Editing a nanobody against a bacterial DUF1858 domain-containing protein

The starting design is a 126-residue nanobody (VHH), modelled against helices and neighbouring loops of a bacterial DUF1858 domain-containing protein. Nothing was tested in an assay, so all structures and effects on binding are a model's predictions. Residues are numbered sequentially along each chain, not by an antibody scheme.

Target: MSEINITGDMTTGEVTTRWPKTKEVFSKHFGTGCFTCPAFGGEPISMACTMHSTDVNVFVGELIEAAKKN

Starting design: QVQLQESGGGLVQAGGSLTLSCAVSGLISSTYADGWFRQAPGKEREFVAAIIWRGGTTYYTDSVKGRFTISRDNAKNTVFLQMNSLKPEDTAVYYCAAFVRNSRGSEYGNPFDLYWGQGTQVTVSS

Here is the predicted structure of the unmutated complex.
Amino acid sequence: MSEINITGDMTTGEVTTRWPKTKEVFSKHFGTGCFTCPAFGGEPISMACTMHSTDVNVFVGELIEAAKKN
Amino acid sequence: QVQLQESGGGLVQAGGSLTLSCAVSGLISSTYADGWFRQAPGKEREFVAAIIWRGGTTYYTDSVKGRFTISRDNAKNTVFLQMNSLKPEDTAVYYCAAFVRNSRGSEYGNPFDLYWGQGTQVTVSS
Repeated sequence: MSEINITGDMTTGEVTTRWPKTKEVFSKHFGTGCFTCPAFGGEPISMACTMHSTDVNVFVGELIEAAKKN
Repeated sequence: QVQLQESGGGLVQAGGSLTLSCAVSGLISSTYADGWFRQAPGKEREFVAAIIWRGGTTYYTDSVKGRFTISRDNAKNTVFLQMNSLKPEDTAVYYCAAFVRNSRGSEYGNPFDLYWGQGTQVTVSS
């Protein structure tokens, strides 16, 4: 019931829409400006991490913890 | 395997323009996106721009927005980086990259393997 399954293959848009608290993790690692980019939301999380030099495993772990706060 | 070959680098004065090209061959059907990264001396390789094959959505690092344009010729499997209003801080080796779906899928946390070209030098003099 409380298990959250977020993977690097999911898109940034589907994760932030389904679990709005995950936006805090995106702001922390990518900056608040990322949400104003017209292209935001269409890319896989793993690709976003590569573009921002962020460890995919660390980032996904933080997303899962943030998603539990919804 | 995907193979990538860059061309178009060179020396240019500040304010000038260059177009980089990257010919992509090999396992093309699994490629999700192409991109450009750069590495200045003493610095880590950094993302510059990417283009998604389906739909053509583009992404840029903040420092190049409005100056660089990535595009792709699907018929020739060639990706381009148009670099305008060049600055000395753009000096770097530019690498073409391909994001290629691996057969292991999302259970490994990163569904893409990155393939790299050999790099092409861009030098912007002040």

The target's helical Met47 meets all three binding loops, through Tyr32 and Ala33 in CDR1, Ile52 in CDR2 and Phe99 in CDR3. Nearby, the target's Thr50 lies against Phe99 and framework Phe37, its Met51 against framework Phe47, and its Pro44 against Tyr32 and Phe112. The binder's Tyr59 touches the target's Ala39, Glu43 and Met51 and hydrogen-bonds to the Glu43 backbone. CDR3 also reaches the target's Gly8, Asp9 and Ser46, with Arg101 forming a salt bridge to Asp9. Each round edits the best design so far, called the parent, and is compared with it.

Round 1 changes Thr31 to Ile in CDR1, and the modelled interface improves. Neither side chain keeps a steady contact with the target, so the contacts do not explain the gain. Ile31 is carried forward.

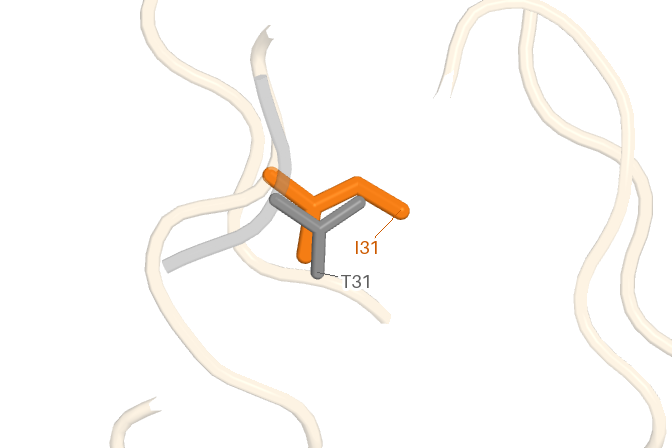
Thr31 to Ile, with the old side chain gray and the new one orange; target residues, blue in these close-ups, are too distant to be drawn here. Only one of the repeated predictions is pictured each time, with dashes for its possible hydrogen bonds; only those that persist from model to model count as bonds in the text.

Round 2 changes Gly109 to Arg in CDR3, and the design ranks about the same. Glycine only grazes the target's Gly8, Val56 and Asn57, whereas arginine rests against Asn57 and Val60 and hydrogen-bonds to the Asn57 backbone. The cost of ordering a long, flexible side chain may offset these contacts. The parent stays.

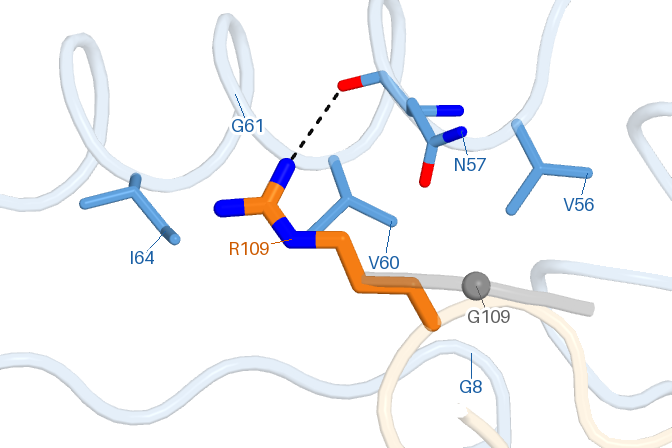
Gly109 to Arg, with the target's Gly8, Val56, Asn57 and Val60.

Round 3 tries Gly109 to Asn, which comes out ahead in the prediction. Asparagine hydrogen-bonds to the target's Asn57 and to the backbone of its Gly8, while lying against Val56 and Val60. A short amide can both donate and accept hydrogen bonds, and it seems well sized to link this target loop and helix. Asn109 joins the parent.

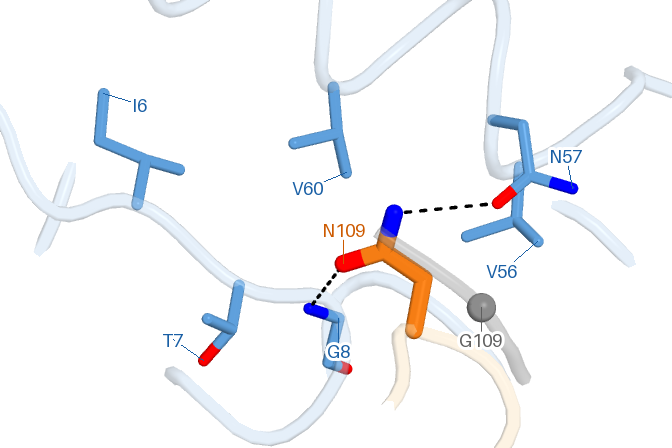
Gly109 to Asn, with the target's Gly8, Val56, Asn57 and Val60.

Round 4 combines Tyr59 to Asp in CDR2 with Phe112 to Leu in CDR3, and the modelled interface deteriorates sharply. Tyrosine in this parent hydrogen-bonds to the backbone of the target's Ala39 and covers Ala39, Glu43 and Met51. Aspartate touches Cys37 and Met51, loses the bond and puts a negative charge near Glu43. Leu112 keeps the target's Pro44 and adds Met47. The lost ring and charge repulsion are plausible causes, though the edits are not separated. Both are dropped.

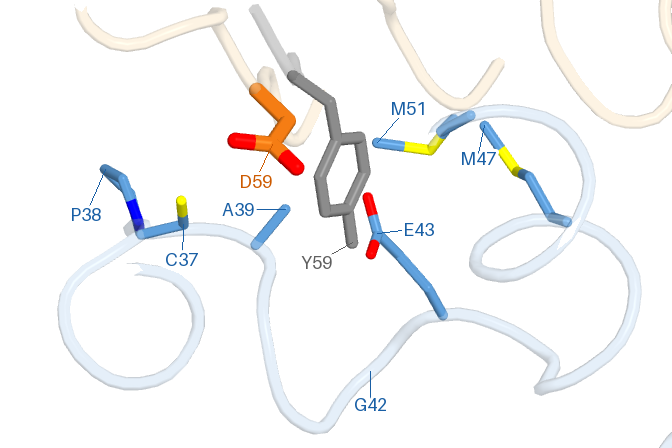
Tyr59 to Asp, with the target's Cys37, Ala39, Glu43 and Met51.

Round 5 changes Glu107 to Arg in CDR3, leaving the ranking essentially unchanged. Neither residue holds a steady contact with the target, so the reversed charge has no evident partner. The parent is retained.

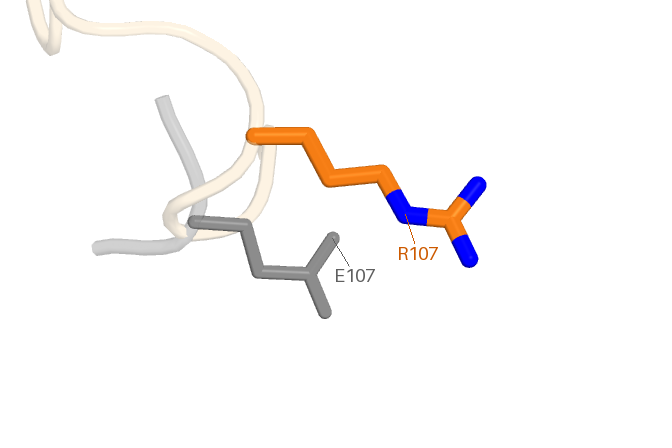
Glu107 to Arg, with the old binder laid onto the new pose and no target residue near enough to draw.

In round 6, Tyr59 to Ile ranks far worse. Isoleucine still touches the target's Ala39 and Met51, but loses Glu43 and the hydrogen bond to the Ala39 backbone. The binder's Ile52 also slips off the target's Met47. Since this edit is made alone, it suggests that hydrophobic character cannot replace tyrosine's reach and hydroxyl group. Tyr59 stays.

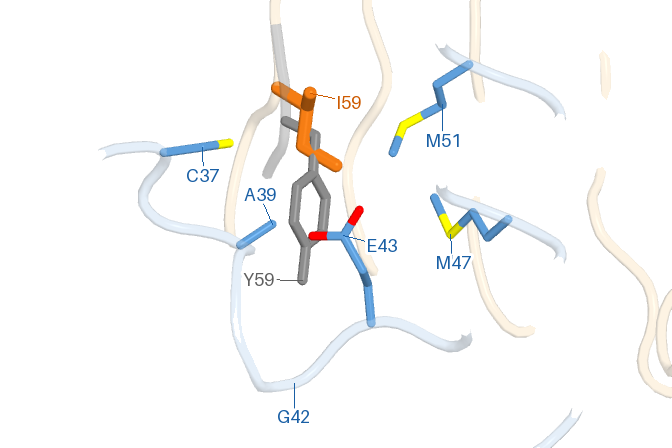
Tyr59 to Ile, with the target's Ala39, Glu43, Met47 and Met51.

Round 7 pairs Tyr59 to Ser with Asn110 to Phe in CDR3, and the design falls far behind in the prediction. The model cannot place this binder reliably, so its contacts cannot be read. Serine offers a hydroxyl without tyrosine's length, which fits the earlier losses at this position. However, a bulky ring could also be disruptive where Asn110 only brushed the target's Val56 and Asn57. Neither edit is kept.

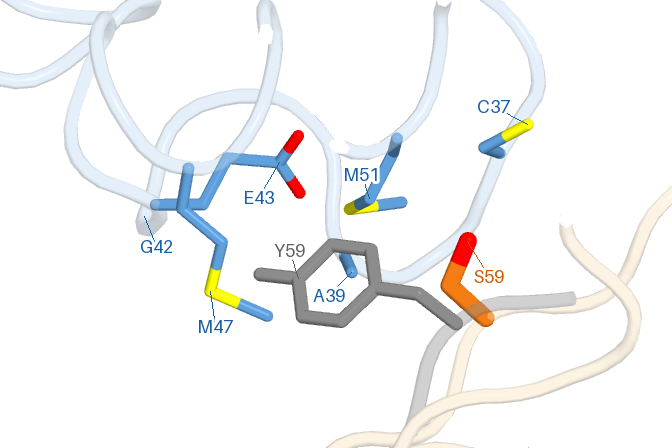
Tyr59 to Ser, with the target's Ala39, Glu43 and Met51.

Round 8 makes two CDR3 edits, Gly105 to Leu and Asn109 to Arg, and ranks worse. Position 105 has no steady target contact before or after. Arg109 bonds to the target's Gly8 through its backbone and touches Val60, but gives up asparagine's hydrogen bond to Asn57 and its contact with Val56. This agrees with arginine doing no better than glycine earlier, although Leu105 may contribute. The parent stands.

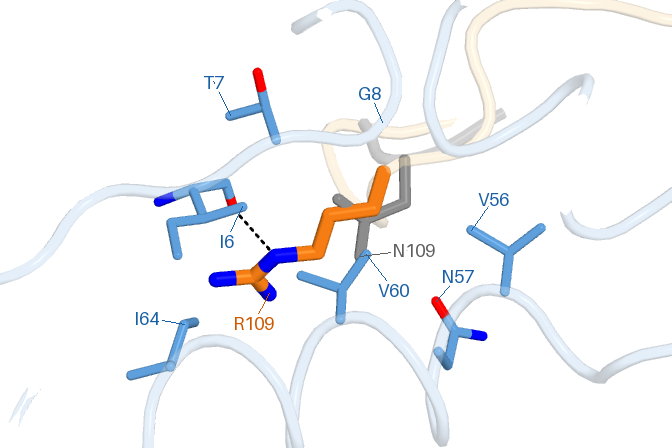
Asn109 to Arg, with the target's Gly8, Val56, Asn57 and Val60.

Round 9 changes Thr57 to Arg and Tyr59 to Trp, both in CDR2, and the modelled interface deteriorates. Arg57 keeps threonine's contact with the target's Ala39, bonds to that residue's backbone and reaches Gly42. Trp59 covers the target's Ala39, Glu43, Met51 and now Met47, but lacks tyrosine's hydrogen bond. The broader contact may not make up for the missing hydroxyl, though either edit could be responsible. Both are discarded.

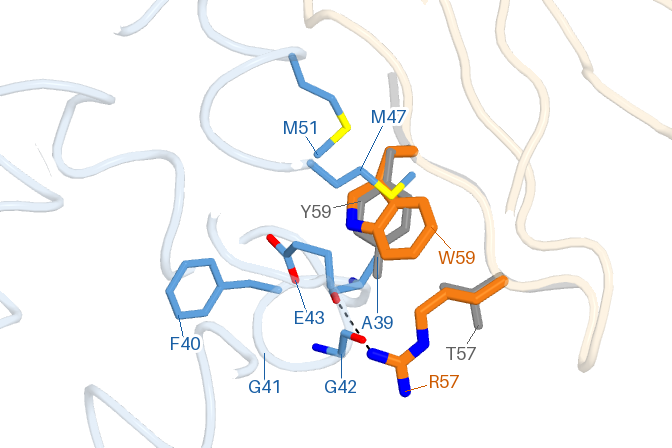
Tyr59 to Trp and Thr57 to Arg, with the target's Ala39, Gly42, Glu43, Met47 and Met51.

With Asn109 to Val and Leu114 to Val in CDR3, round 10 ranks far worse. Val109 sits against the target's Val56, Asn57 and Val60, but its nonpolar side chain cannot reproduce the hydrogen bonds to Gly8 and Asn57. Val114 loses leucine's faint contact with the target's Thr50. The missing bonds probably matter, although the pair leaves this unproven. The parent is unchanged.

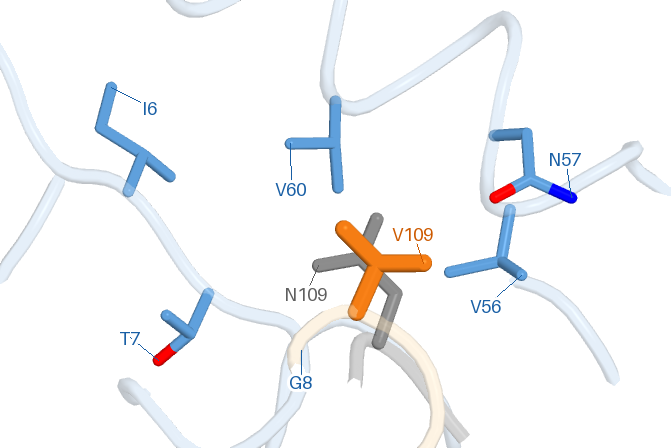
Asn109 to Val, with the target's Gly8, Val56, Asn57 and Val60.

Round 11 changes Pro111 to Tyr in CDR3 and comes out behind in the prediction. Proline nestles against the target's Gly8, Asp9 and Ser46, while tyrosine trades Ser46 for Thr7. Contacts appear elsewhere, including a backbone hydrogen bond from the binder's Tyr108 to the target's Asn57, without rescuing the design. Proline's compact, rigid ring may hold the loop in a better shape, and it is retained.

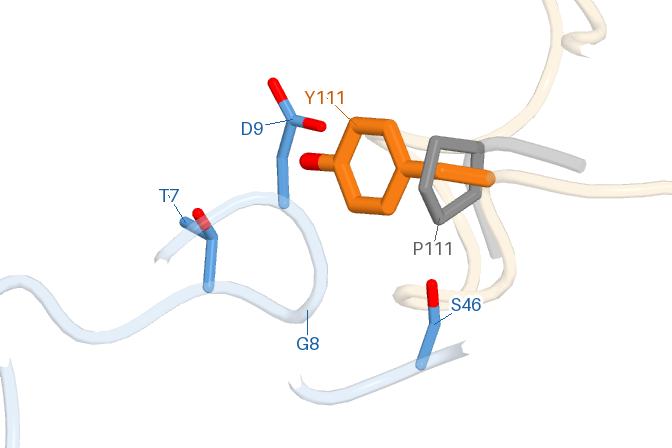
Pro111 to Tyr, with the target's Thr7, Gly8, Asp9 and Ser46.

Round 12 combines Phe99 to Ile and Phe112 to Tyr in CDR3, and the design ranks far worse. In the parent, Phe99 covers the target's Met47 and Thr50, and Phe112 its Pro44. The variant has no dependable modelled position, so the cause is uncertain. Isoleucine may leave a gap, or the added hydroxyl may fit poorly in nonpolar surroundings. Neither edit is adopted.

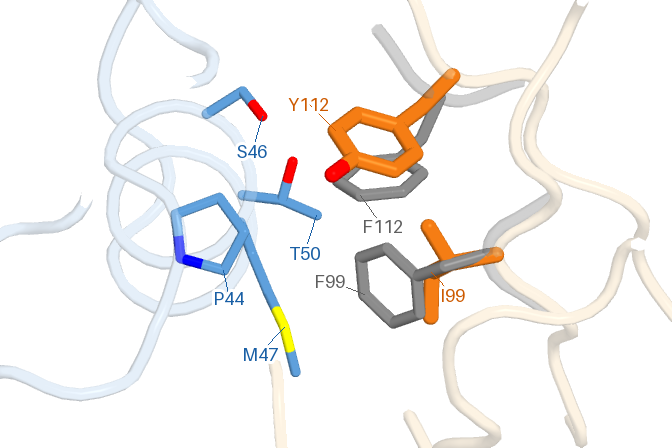
Phe112 to Tyr and Phe99 to Ile, laid onto the parent's pose, with the target's Pro44, Ser46, Met47 and Thr50.

Round 13 changes Phe99 to Trp and Asn110 to Gln, and the modelled interface improves. Tryptophan offers a broader ring to the same target residues, Met47 and Thr50, and methionine generally sits well against aromatic faces. The longer Gln110 turns a glancing touch on the target's Val56 into a steady contact. The binder's Tyr59 also gains a hydrogen bond to the target's Glu43. Credit cannot be divided between the edits, and both are carried forward.

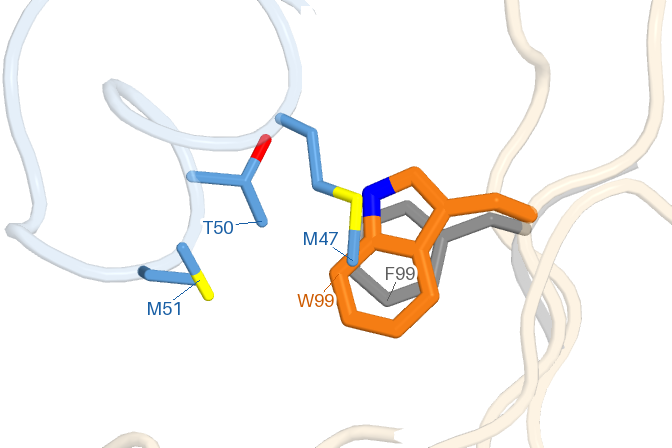
Phe99 to Trp, with the target's Met47, Thr50 and Met51.

Round 14, with Tyr32 to Ser in CDR1 and Thr58 to Ile in CDR2, comes out far behind in the prediction. Serine loses tyrosine's hold on the target's Pro44 and Met47, while position 58 only skims the target's Ala39 with either residue. Uncovering that nonpolar patch is the likelier cause, even though the binder's Phe112 now reaches Met47. Both edits are dropped.

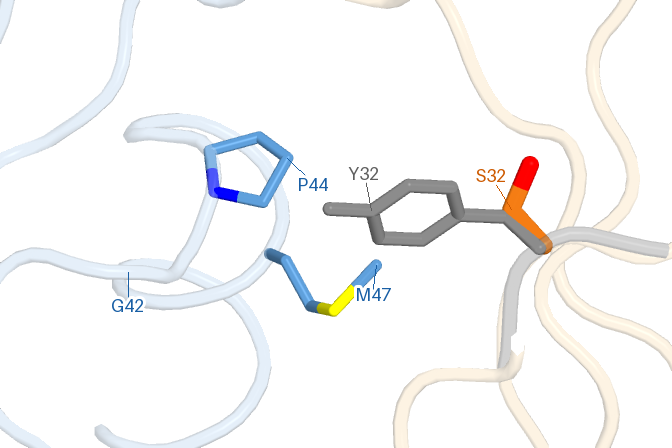
Tyr32 to Ser, with the target's Gly42, Pro44 and Met47.

Round 15 pairs Glu107 to Arg with Tyr108 to Thr in CDR3 and ranks better. Neither original residue contacts the target steadily. Now the backbones of both hydrogen-bond to the target's Asp9, and Thr108 also pairs with the main chain of Gly8 and Asp9. These backbone bonds suggest that the loop settles differently against the target. Arg107 alone was neutral in an earlier parent, which points to Thr108 or the combination. Both are kept.

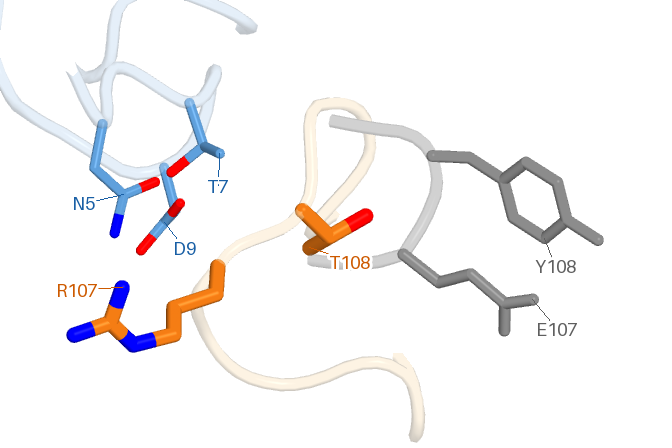
Tyr108 to Thr and Glu107 to Arg, with the old binder laid onto the new pose and the target's Asn5, Thr7 and Asp9.

Round 16 changes Tyr32 to Ile and Leu114 to Phe, and the modelled interface deteriorates. Ile32 loses the target's Pro44 and only just reaches Met47. Phe114 makes firmer contact with the target's Thr50 than leucine did, but framework Phe37 loses its own contact there. The result again suggests a need for the ring at position 32, without isolating it. The parent stays.

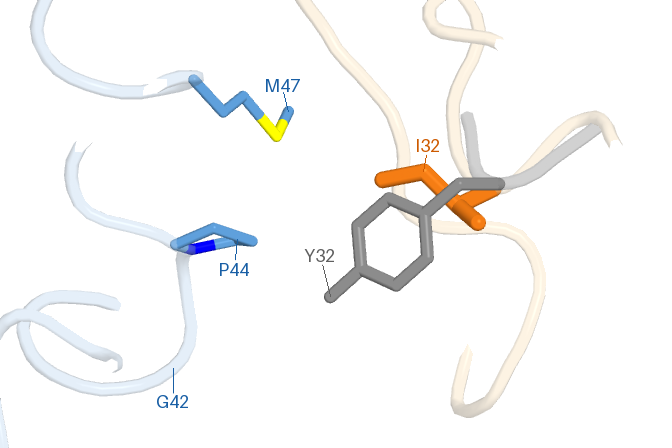
Tyr32 to Ile, with the target's Gly42, Pro44 and Met47.

The best design is therefore the one from round 15, carrying Thr31 to Ile, Phe99 to Trp, Glu107 to Arg, Tyr108 to Thr, Gly109 to Asn and Asn110 to Gln. It ranks far better than the start, and its interface is predicted with confidence.

Final design: QVQLQESGGGLVQAGGSLTLSCAVSGLISSIYADGWFRQAPGKEREFVAAIIWRGGTTYYTDSVKGRFTISRDNAKNTVFLQMNSLKPEDTAVYYCAAWVRNSRGSRTNQPFDLYWGQGTQVTVSS

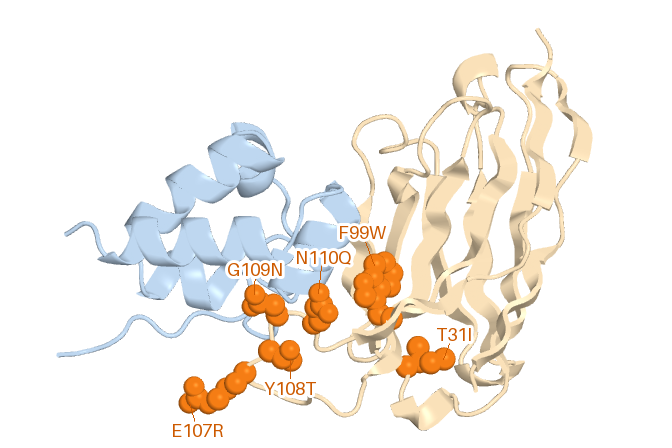
The whole final complex, with the target pale blue, the binder pale orange and the side chains that differ from the start as orange spheres.

The predictions favor a binder that covers the target's Pro44, Met47, Thr50 and Met51 with aromatic side chains. Tyr32, Trp99 and Phe112 do this, supported by Ala33, Ile52 and framework Phe37 and Phe47. They also favor tyrosine at binder position 59, whose ring and hydroxyl can span the target's Met51, Ala39 and Glu43 while making hydrogen bonds. Every variant replacing it ranks worse.

At the target's Gly8, Asp9 and Asn57, the predictions favor close hydrogen bonding from CDR3, through a short amide at binder position 109 and the backbone of Arg107 and Thr108, with proline kept at 111. The starting salt bridge to Asp9 is absent from the final interface and appears dispensable. Changes to avoid are smaller side chains at binder positions 32, 59 and 99, a negative charge beside the target's Glu43, a long or purely nonpolar residue at 109, and a bulky ring at 111. Several of these cautions rest on paired edits and are less certain than those drawn from single ones.